Mutating a nanobody against an aldolase

The target is 2,4-dihydroxyhept-2-ene-1,7-dioic acid aldolase from Gammaproteobacteria: MFQAQTTVQAQKADKYIKTLAKHFSKKVTVENNEGVSKIIFSMGTCKMTLNNDTISLHCESSHQDGLEVVKDIISSHLIMLKELRSISIEWQDEMLIKD

The starting nanobody, numbered sequentially along its chain, is: QVQLVESGGGLVQAGDSLRLSCAASGRTFSIAVMGWFRQALGKEREFVAVITGLSRRTYYTDSVKGRFTISRDNAKNTVYLQMNSLKPEDTAVYYCARDDYGLGGLYRGPSFYDYWGQGTQVTVSS

Structure prediction before any mutation:
């Protein structure tokens, strides 16, 4: 399992998570729980977690290439949000090996 | 408003090369996923190639790997398909497509693309 994590800060973090979740739900499955939204893609997932003014983003895929595409999808949408337009998104990648 | 206009189609002989262009209008071209599809007479529209926005990752259907190259020029809002070593089987109407959700990097079906050009005919004779 390939994983990547990042955090972003925004005063409108709660609104931003809801906006992204609604946007993607038009095309793919999105599971919403209080403060957590999970976007489910064919080859990976992205979990968005709200903590005050912070959005934690956790992407997973069973394929390294799939992980890079998921990160690209999320990054491109984050930088369209007004407060995040100028940020540099830095992902921390890791591979989780079963056993 | 997004509009896509393909150009560069024509009649060529087997073994020839041809370069298709797709001029795009609208905002945020640089982050959009752009793809090429084709439809031969009597067949379904099929995936040919895709290029992602930020990372510019490319993917191709197996029958064109090594022969076709997708590229983009974000300054000109244009995507290209360089088609080398053309075969009669490549005869089709070629469509440019745009996907603002980024899903074309993961999904190959035409239903995941939001905007389409009107197509350009490519005919490869033996």
């Amino acid at each position: 399992m390939f994983q990547a994590q990042t955090t972003v800060q925004a005063q409108k973090a709660d609104k931003y998570i809801k906006t992204l979740a609604k946007h993607f739900s038009k095309k793919v499955t999105v599971e919403n729980n209080e403060g957590v939204s999970k976007i489910i893609f064919s080859m990976g997932t992205c979990k968005m977690t709200l903590n005050n003014d912070t959005i934690s983003l956790h992407c997973e895929s069973s394929h390294q290439d799939g992980l890079e595409v998921v990160k690209d999808i999320i990054s491109s949408h984050l930088i369209m949000l007004k407060e995040l337009r100028s940020i540099s998104i830095e992902w921390q990648d890791e591979m989780l090996i079963k056993d | 408003q997004v509009q896509l206009v393909e150009s560069g189609g024509g009649l060529v002989q087997a073994g020839d090369s041809l370069r298709l262009s797709c001029a795009a209008s609208g905002r945020t071209f640089s982050i959009a996923v752009m793809g090429w599809f084709r439809q031969a007479l009597g067949k379904e529209r099929e995936f040919v190639a895709v290029i992602t926005g930020l990372s510019r990752r490319t993917y191709y259907t197996d029958s064109v790997k090594g022969r076709f190259t997708i590229s983009r020029d974000n300054a000109k809002n244009t995507v290209y398909l360089q088609m080398n070593s053309l075969k009669p089987e490549d005869t089709a109407v070629y469509y440019c497509a745009r996907d603002d959700y980024g899903l074309g990097g993961l999904y190959r079906g035409p239903s995941f693309y939001d905007y389409w050009g009107q197509g350009t005919q490519v005919t490869v004779s033996s």

All structures and binding effects described here come from computation, not experiment.

How does the nanobody respond to I31T/L54K/L103D, one mutation in each CDR loop? The modelled interface deteriorates sharply, leaving no reliable pose. In the parent, the best design so far, I31 packs against target S76 and M80, L54 against D72, S75 and S76, and L103 against K27, V28 and F41. All three turn polar or charged, probably sacrificing hydrophobic packing.

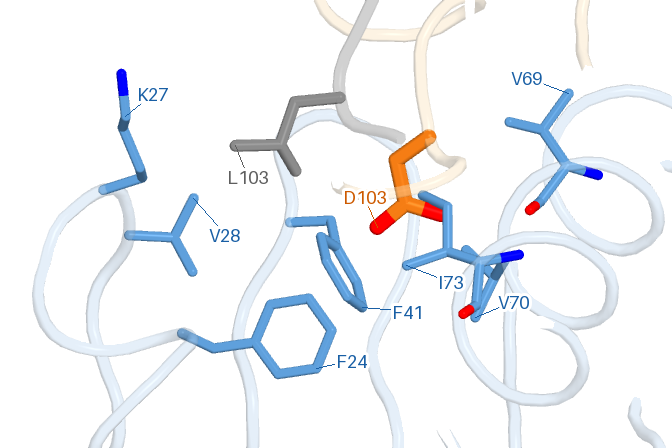
L103D is overlaid on the parent's pose near target K27, V28 and F41, with the old side chain gray, the new one orange and target residues blue. Only one of the repeated predictions is pictured each time, with dashes for its possible hydrogen bonds; only those that persist from model to model count as bonds in the text.

What about L54G/Y59I in CDR2, with S111H in CDR3? The predicted effect is strongly negative, and the pose becomes uncertain. Glycine removes L54's packing side chain, while isoleucine cannot reproduce Y59's hydrogen bond to target D65. S111 only grazes target K27, but its share cannot be separated.

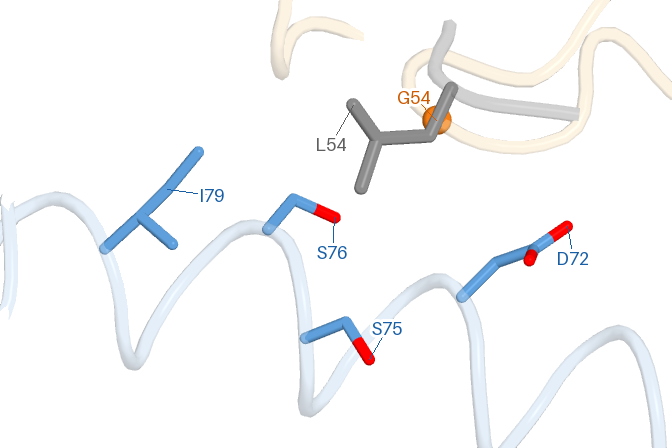
L54G is shown with target D72, S75, S76 and I79.

Does the small CDR2 change S55N matter? It is predicted to impair binding severely, with no dependable pose. The parent's S55 makes a backbone hydrogen bond to target D72. Asparagine keeps the backbone groups, so its larger side chain may fit this turn poorly.

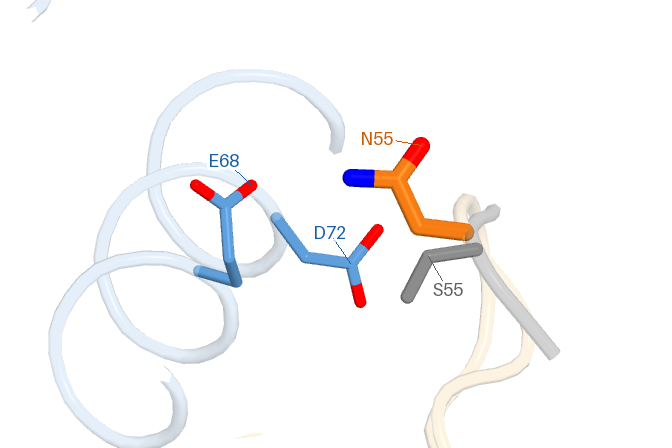
S55N appears beside target E68 and D72.

What follows from swapping isomers with I31L in CDR1? The modelled interface improves. Leucine keeps the contacts with target S76 and M80 and adds I79. Branching farther from the backbone, it plausibly reaches more of this hydrophobic helix surface. This mutant becomes the parent.

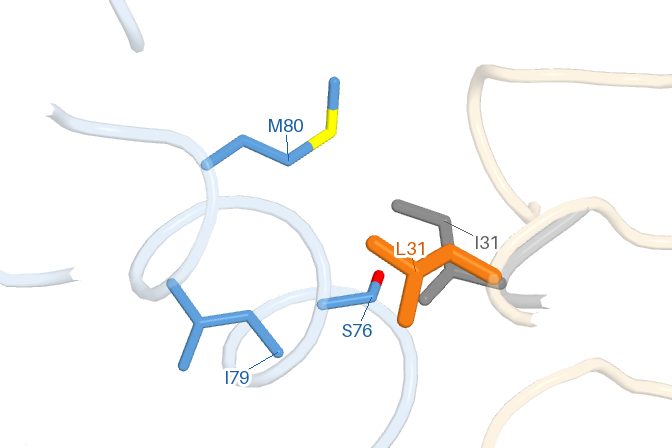
I31L is drawn with target S76, I79 and M80.

Can CDR3 accommodate Y101S/L106I/Y107I? This mutant is predicted to destabilize the complex greatly and has no trustworthy pose. In the parent, Y101 lies against target H23, F24 and K27, L106 against F41, V69 and I73, and Y107 against V28 and S42. Losing two rings while reshaping a leucine may disrupt too much packing.

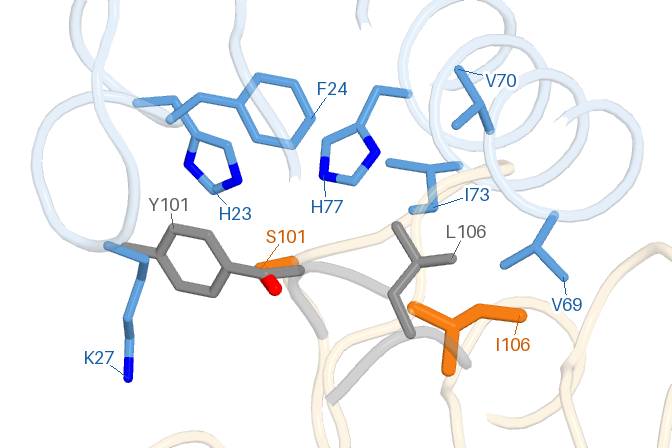
L106I and Y101S are overlaid on the parent's pose near target H23, F24, K27, V69 and I73.

What happens with G53A in CDR2 and Y107D/F112S in CDR3? The combination is predicted to be advantageous. Where G53 merely brushed target D72, A53 makes a backbone hydrogen bond, and neighboring L54 gains packing on target I79. D107 gives up tyrosine's packing and its bond to the target S42 backbone, but still hydrogen bonds to that serine, a suitable partner for a carboxylate. Position 112 hardly meets target K27 either way. No mutation can be credited alone, and all three carry forward.

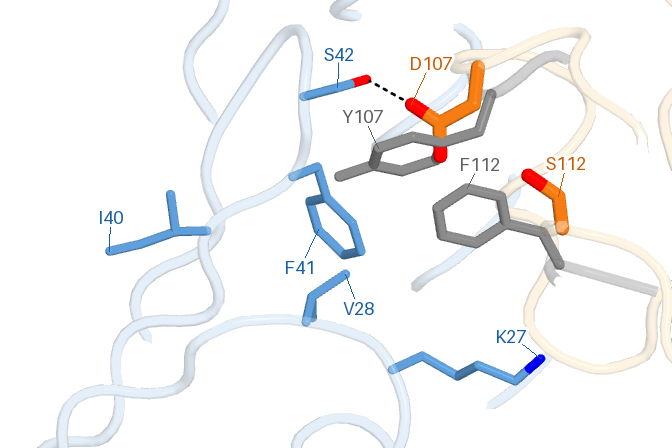
Y107D and F112S are shown with target K27, V28, F41 and S42.

How does L31T/T52Y/D100H, spanning all three loops, compare? Its predicted effect is heavily negative. Y52 packs against target V69 and D72, which threonine only skimmed. However, T31 loses leucine's packing, H100 loses D100's backbone hydrogen bond to target H77, and L106 loses its hold on target F41, V69 and I73. These losses apparently outweigh the gain.

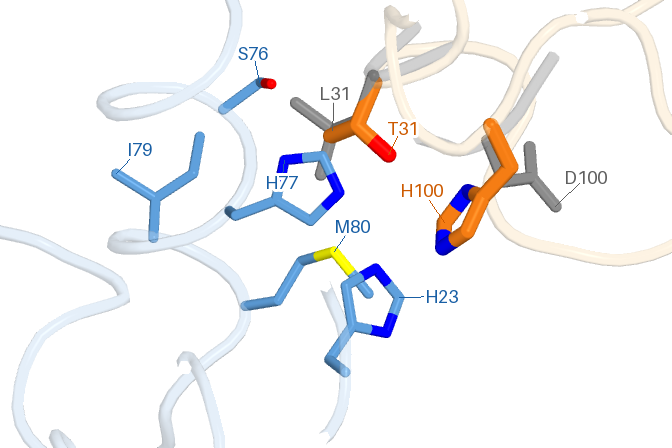
L31T and D100H appear near target H23, S76, H77, I79 and M80.

And D100Y alone, in CDR3? It is predicted to be very damaging. Y100 keeps the backbone bond to target H77 and even adds packing against H23 and M80, so the contacts do not explain the result.

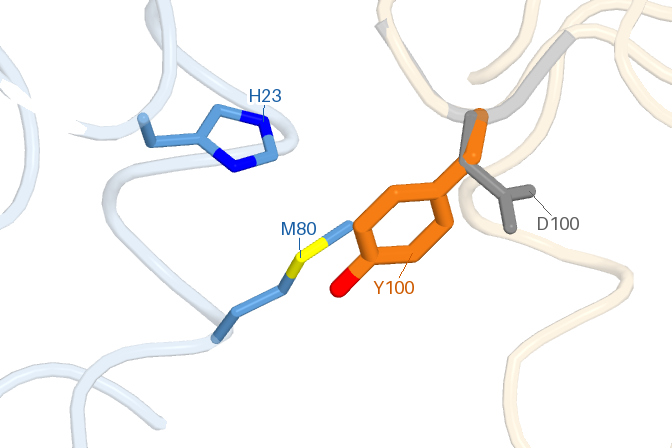
D100Y is drawn with target H23 and M80.

What does S55H/G102F/L103V do to CDR2 and CDR3? The modelled interface deteriorates badly, with no settled pose. The parent's S55 now makes two hydrogen bonds to target D72, and G102 lightly touches target V69 and I73. Rings may crowd both sites, while valine shortens position 103's reach toward target V28 and F41.

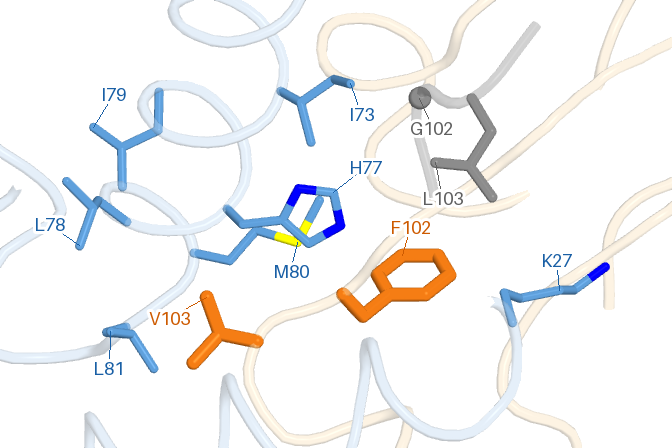
L103V and G102F are overlaid on the parent's pose near target K27, I73, H77 and M80.

Is there room for Y101Q/L103V/D114N, all in CDR3? This mutant is predicted to impair binding greatly, and its placement is unreliable. Y101, L103 and D114 all engage target K27 in the parent, the first two by packing and the third by a salt bridge. Removing the ring, shortening the leucine and neutralizing the charge probably undermine that shared grip.

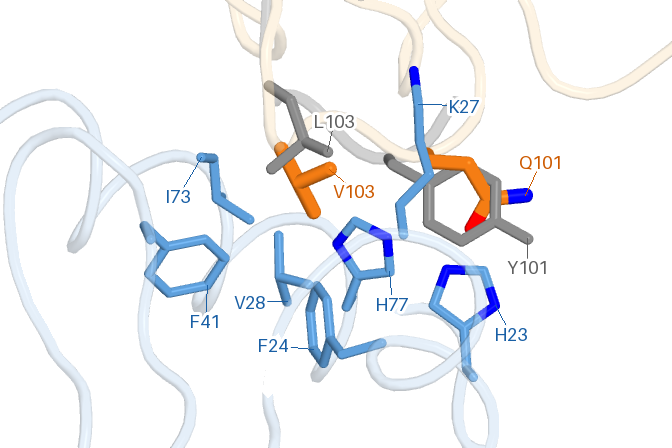
Y101Q and L103V are shown with target H23, F24, K27, V28 and F41.

What if G102P stiffens CDR3? The predicted effect is severely negative, without a credible pose. Glycine makes only slight contact with target V69 and I73, so its value may lie in its small size or its access to backbone angles that proline cannot adopt.

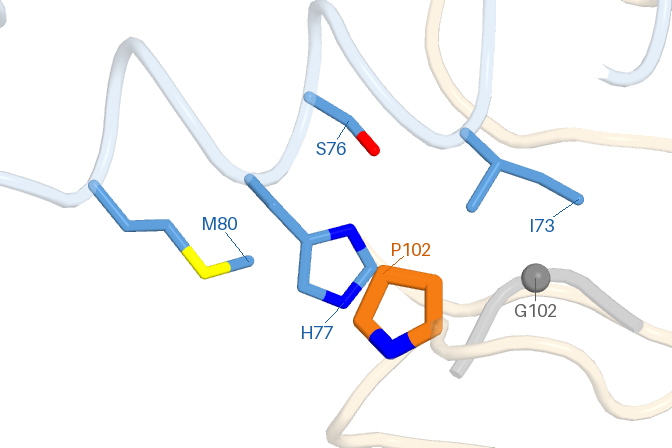
G102P appears beside target I73, S76, H77 and M80.

What comes of R56G in CDR2 with G109P/S112Y in CDR3? The complex is predicted to be markedly destabilized. None of the new residues steadily touches the target, and of the old ones only S112 grazed it, at K27. Yet L106 loses target F41 and I73, and D107 loses its bond to target S42, suggesting an indirect change in loop shape.

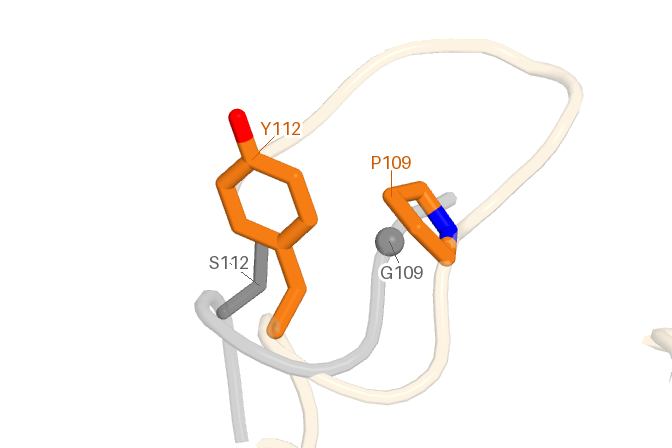
S112Y and G109P are shown, with no target residue close enough to draw.

How do the larger side chains of L31F/A53E/Y101R fare? They are predicted to be highly damaging, and no convincing pose emerges. Glutamate would bring negative charge toward target D72, and arginine positive charge toward target K26 and K27, where Y101 packs. Repulsion is plausible, and phenylalanine may also fit poorly in leucine's place.

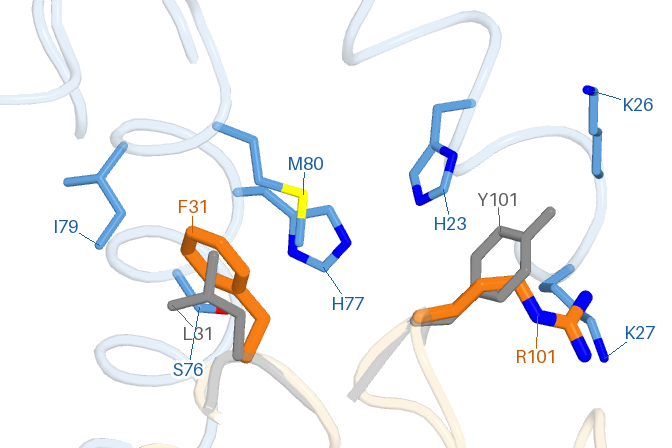
Y101R and L31F are overlaid on the parent's pose near target H23, K26, K27, I79 and M80.

Can a polar residue of similar size substitute in CDR3, as in L103N? The modelled interface deteriorates substantially. Leucine packs against target K27, V28 and F41, whereas asparagine only brushes V28, F41, S42 and I73. D107 also loses its bond to target S42. This patch seems to need both leucine's reach and its nonpolar character.

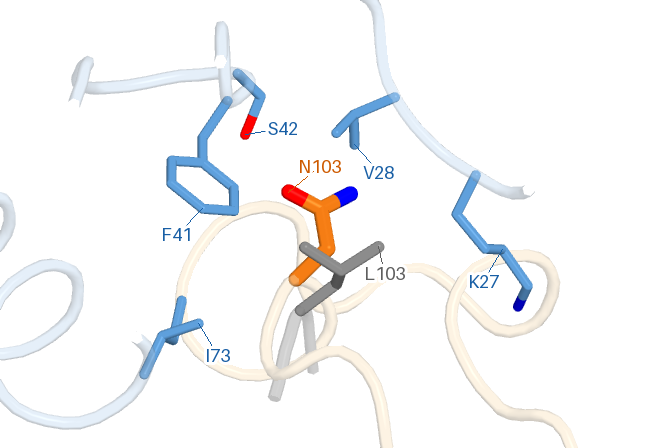
L103N is drawn with target K27, V28, F41, S42 and I73.

What does adding a ring to CDR3 through G105Y bring? The predicted effect is strongly negative. Tyrosine packs against target V69, which glycine scarcely reached, but Y59 loses V69 and L106 loses target I73. The new ring appears to compete with existing contacts.

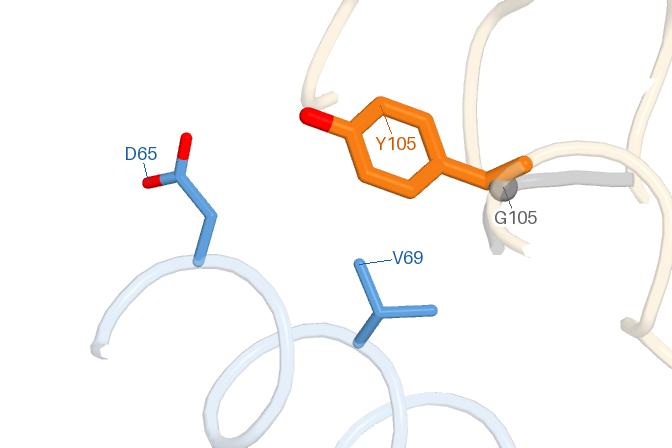
G105Y appears beside target D65 and V69.

What about shrinking three side chains with T52S/S55G/D100S? Binding is predicted to suffer greatly, and the pose shifts. S52 remains marginal, G55 loses both bonds to target D72, and S100 loses the bond to target H77. A53 and L54 also lose their backbone bonds to D72. Nanobody F29, S30 and R57 find new contacts with target H23, H77 and D72 respectively, apparently without compensating.

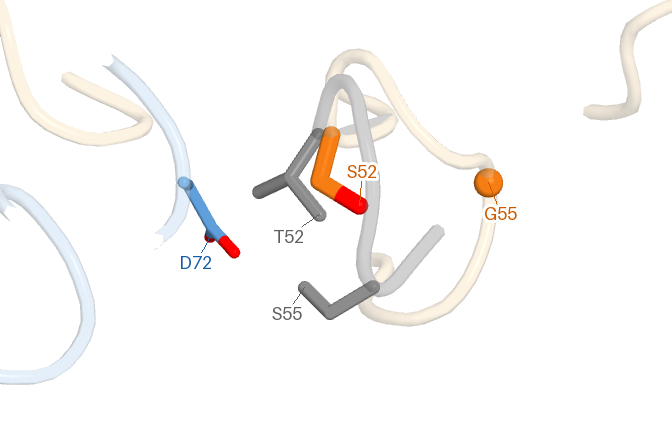
S55G and T52S are shown near target D72, with the parent laid onto the mutant's pose.

How does S55G in CDR2 behave alongside Y59I/G105D? This mutant is predicted to be very damaging, with its pose unresolved. It removes the serine at target D72 and the ring lying against target D65 and V69. It also places a carboxylate near nonpolar V69, and any of these changes could contribute.

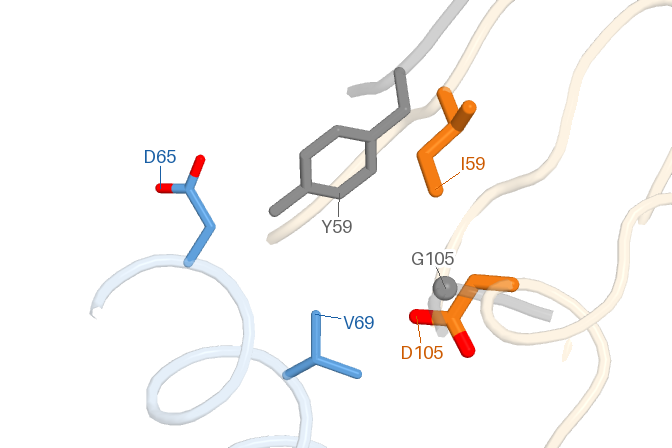
Y59I and G105D are drawn with target D65 and V69.

Does the modest CDR3 substitution G102S make a difference? It is predicted to destabilize the complex severely, leaving the pose in doubt. With proline and serine each unfavorable alone, the position beside target V69 and I73 probably needs glycine's compactness or flexibility.

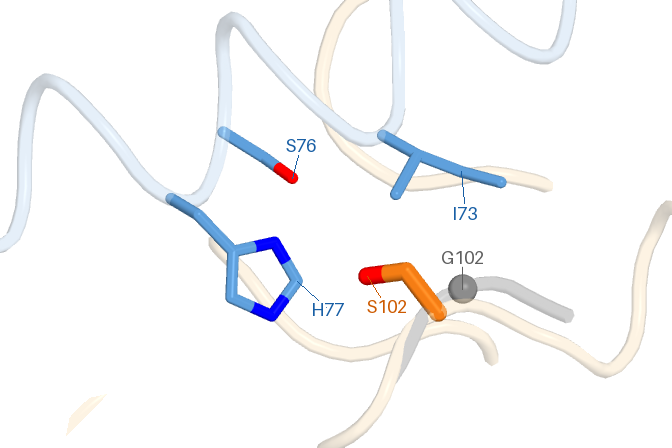
G102S appears near target I73, S76 and H77.

What results from V33A/Y59F/D114E, one mutation per loop? Together they are predicted to improve binding. Position 33 has no steady target contact before or after. F59 preserves the packing against target D65 and V69, suggesting that the hydroxyl is dispensable, and the longer E114 preserves the salt bridge to target K27. Y101 regains packing against target F24, and S111 gains a backbone hydrogen bond to K27. The individual contributions are unknown, and all three are kept.

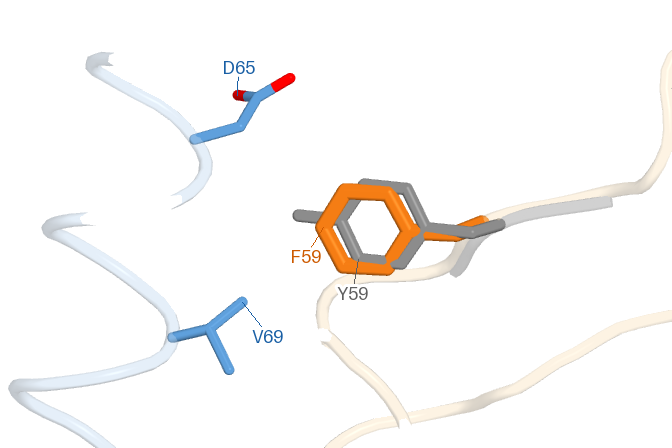
Y59F is shown with target D65 and V69.

The best design overall carries I31L/V33A/G53A/Y59F/Y107D/F112S/D114E and is predicted to bind far better than the start, with a confidently modelled interface: QVQLVESGGGLVQAGDSLRLSCAASGRTFSLAAMGWFRQALGKEREFVAVITALSRRTFYTDSVKGRFTISRDNAKNTVYLQMNSLKPEDTAVYYCARDDYGLGGLDRGPSSYEYWGQGTQVTVSS

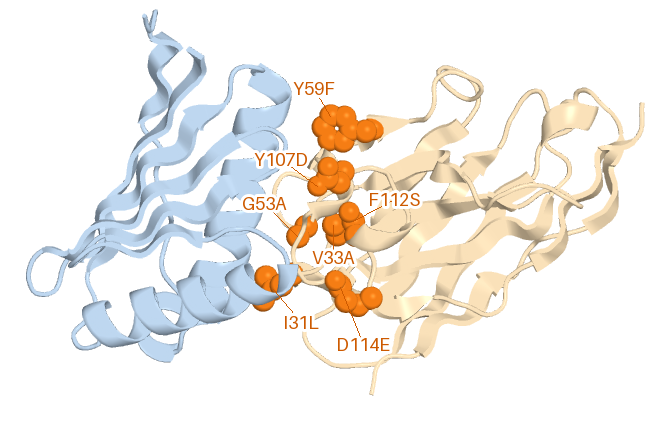
The final complex shows the target in pale blue, the nanobody in pale orange and the side chains that differ from the start as orange spheres.

So what does this target want? The predictions favor leucines on its hydrophobic patches: nanobody L31 against I79 and M80, L54 against S75, S76 and I79, L103 against V28 and F41, and L106 against F41, V69 and I73. They favor aromatic rings at nanobody position 101, against target H23, F24 and K27, and at 59, against D65 and V69.

Among polar contacts, they favor nanobody residues 53 to 55 hydrogen bonding to target D72, with serine at 55. They also retain D100's backbone bond to target H77, D107's bond to S42, and salt bridges from R57 to D65 and from an acidic residue at 114 to K27. Several of these preferences rest on combined mutations, and R57 is never varied.

The predictions disfavor replacing nanobody G102, adding bulk at 100 or 105, enlarging S55 and making 103 polar. A new contact can cost established ones, and even residues that do not touch the target may hold the loops in shape.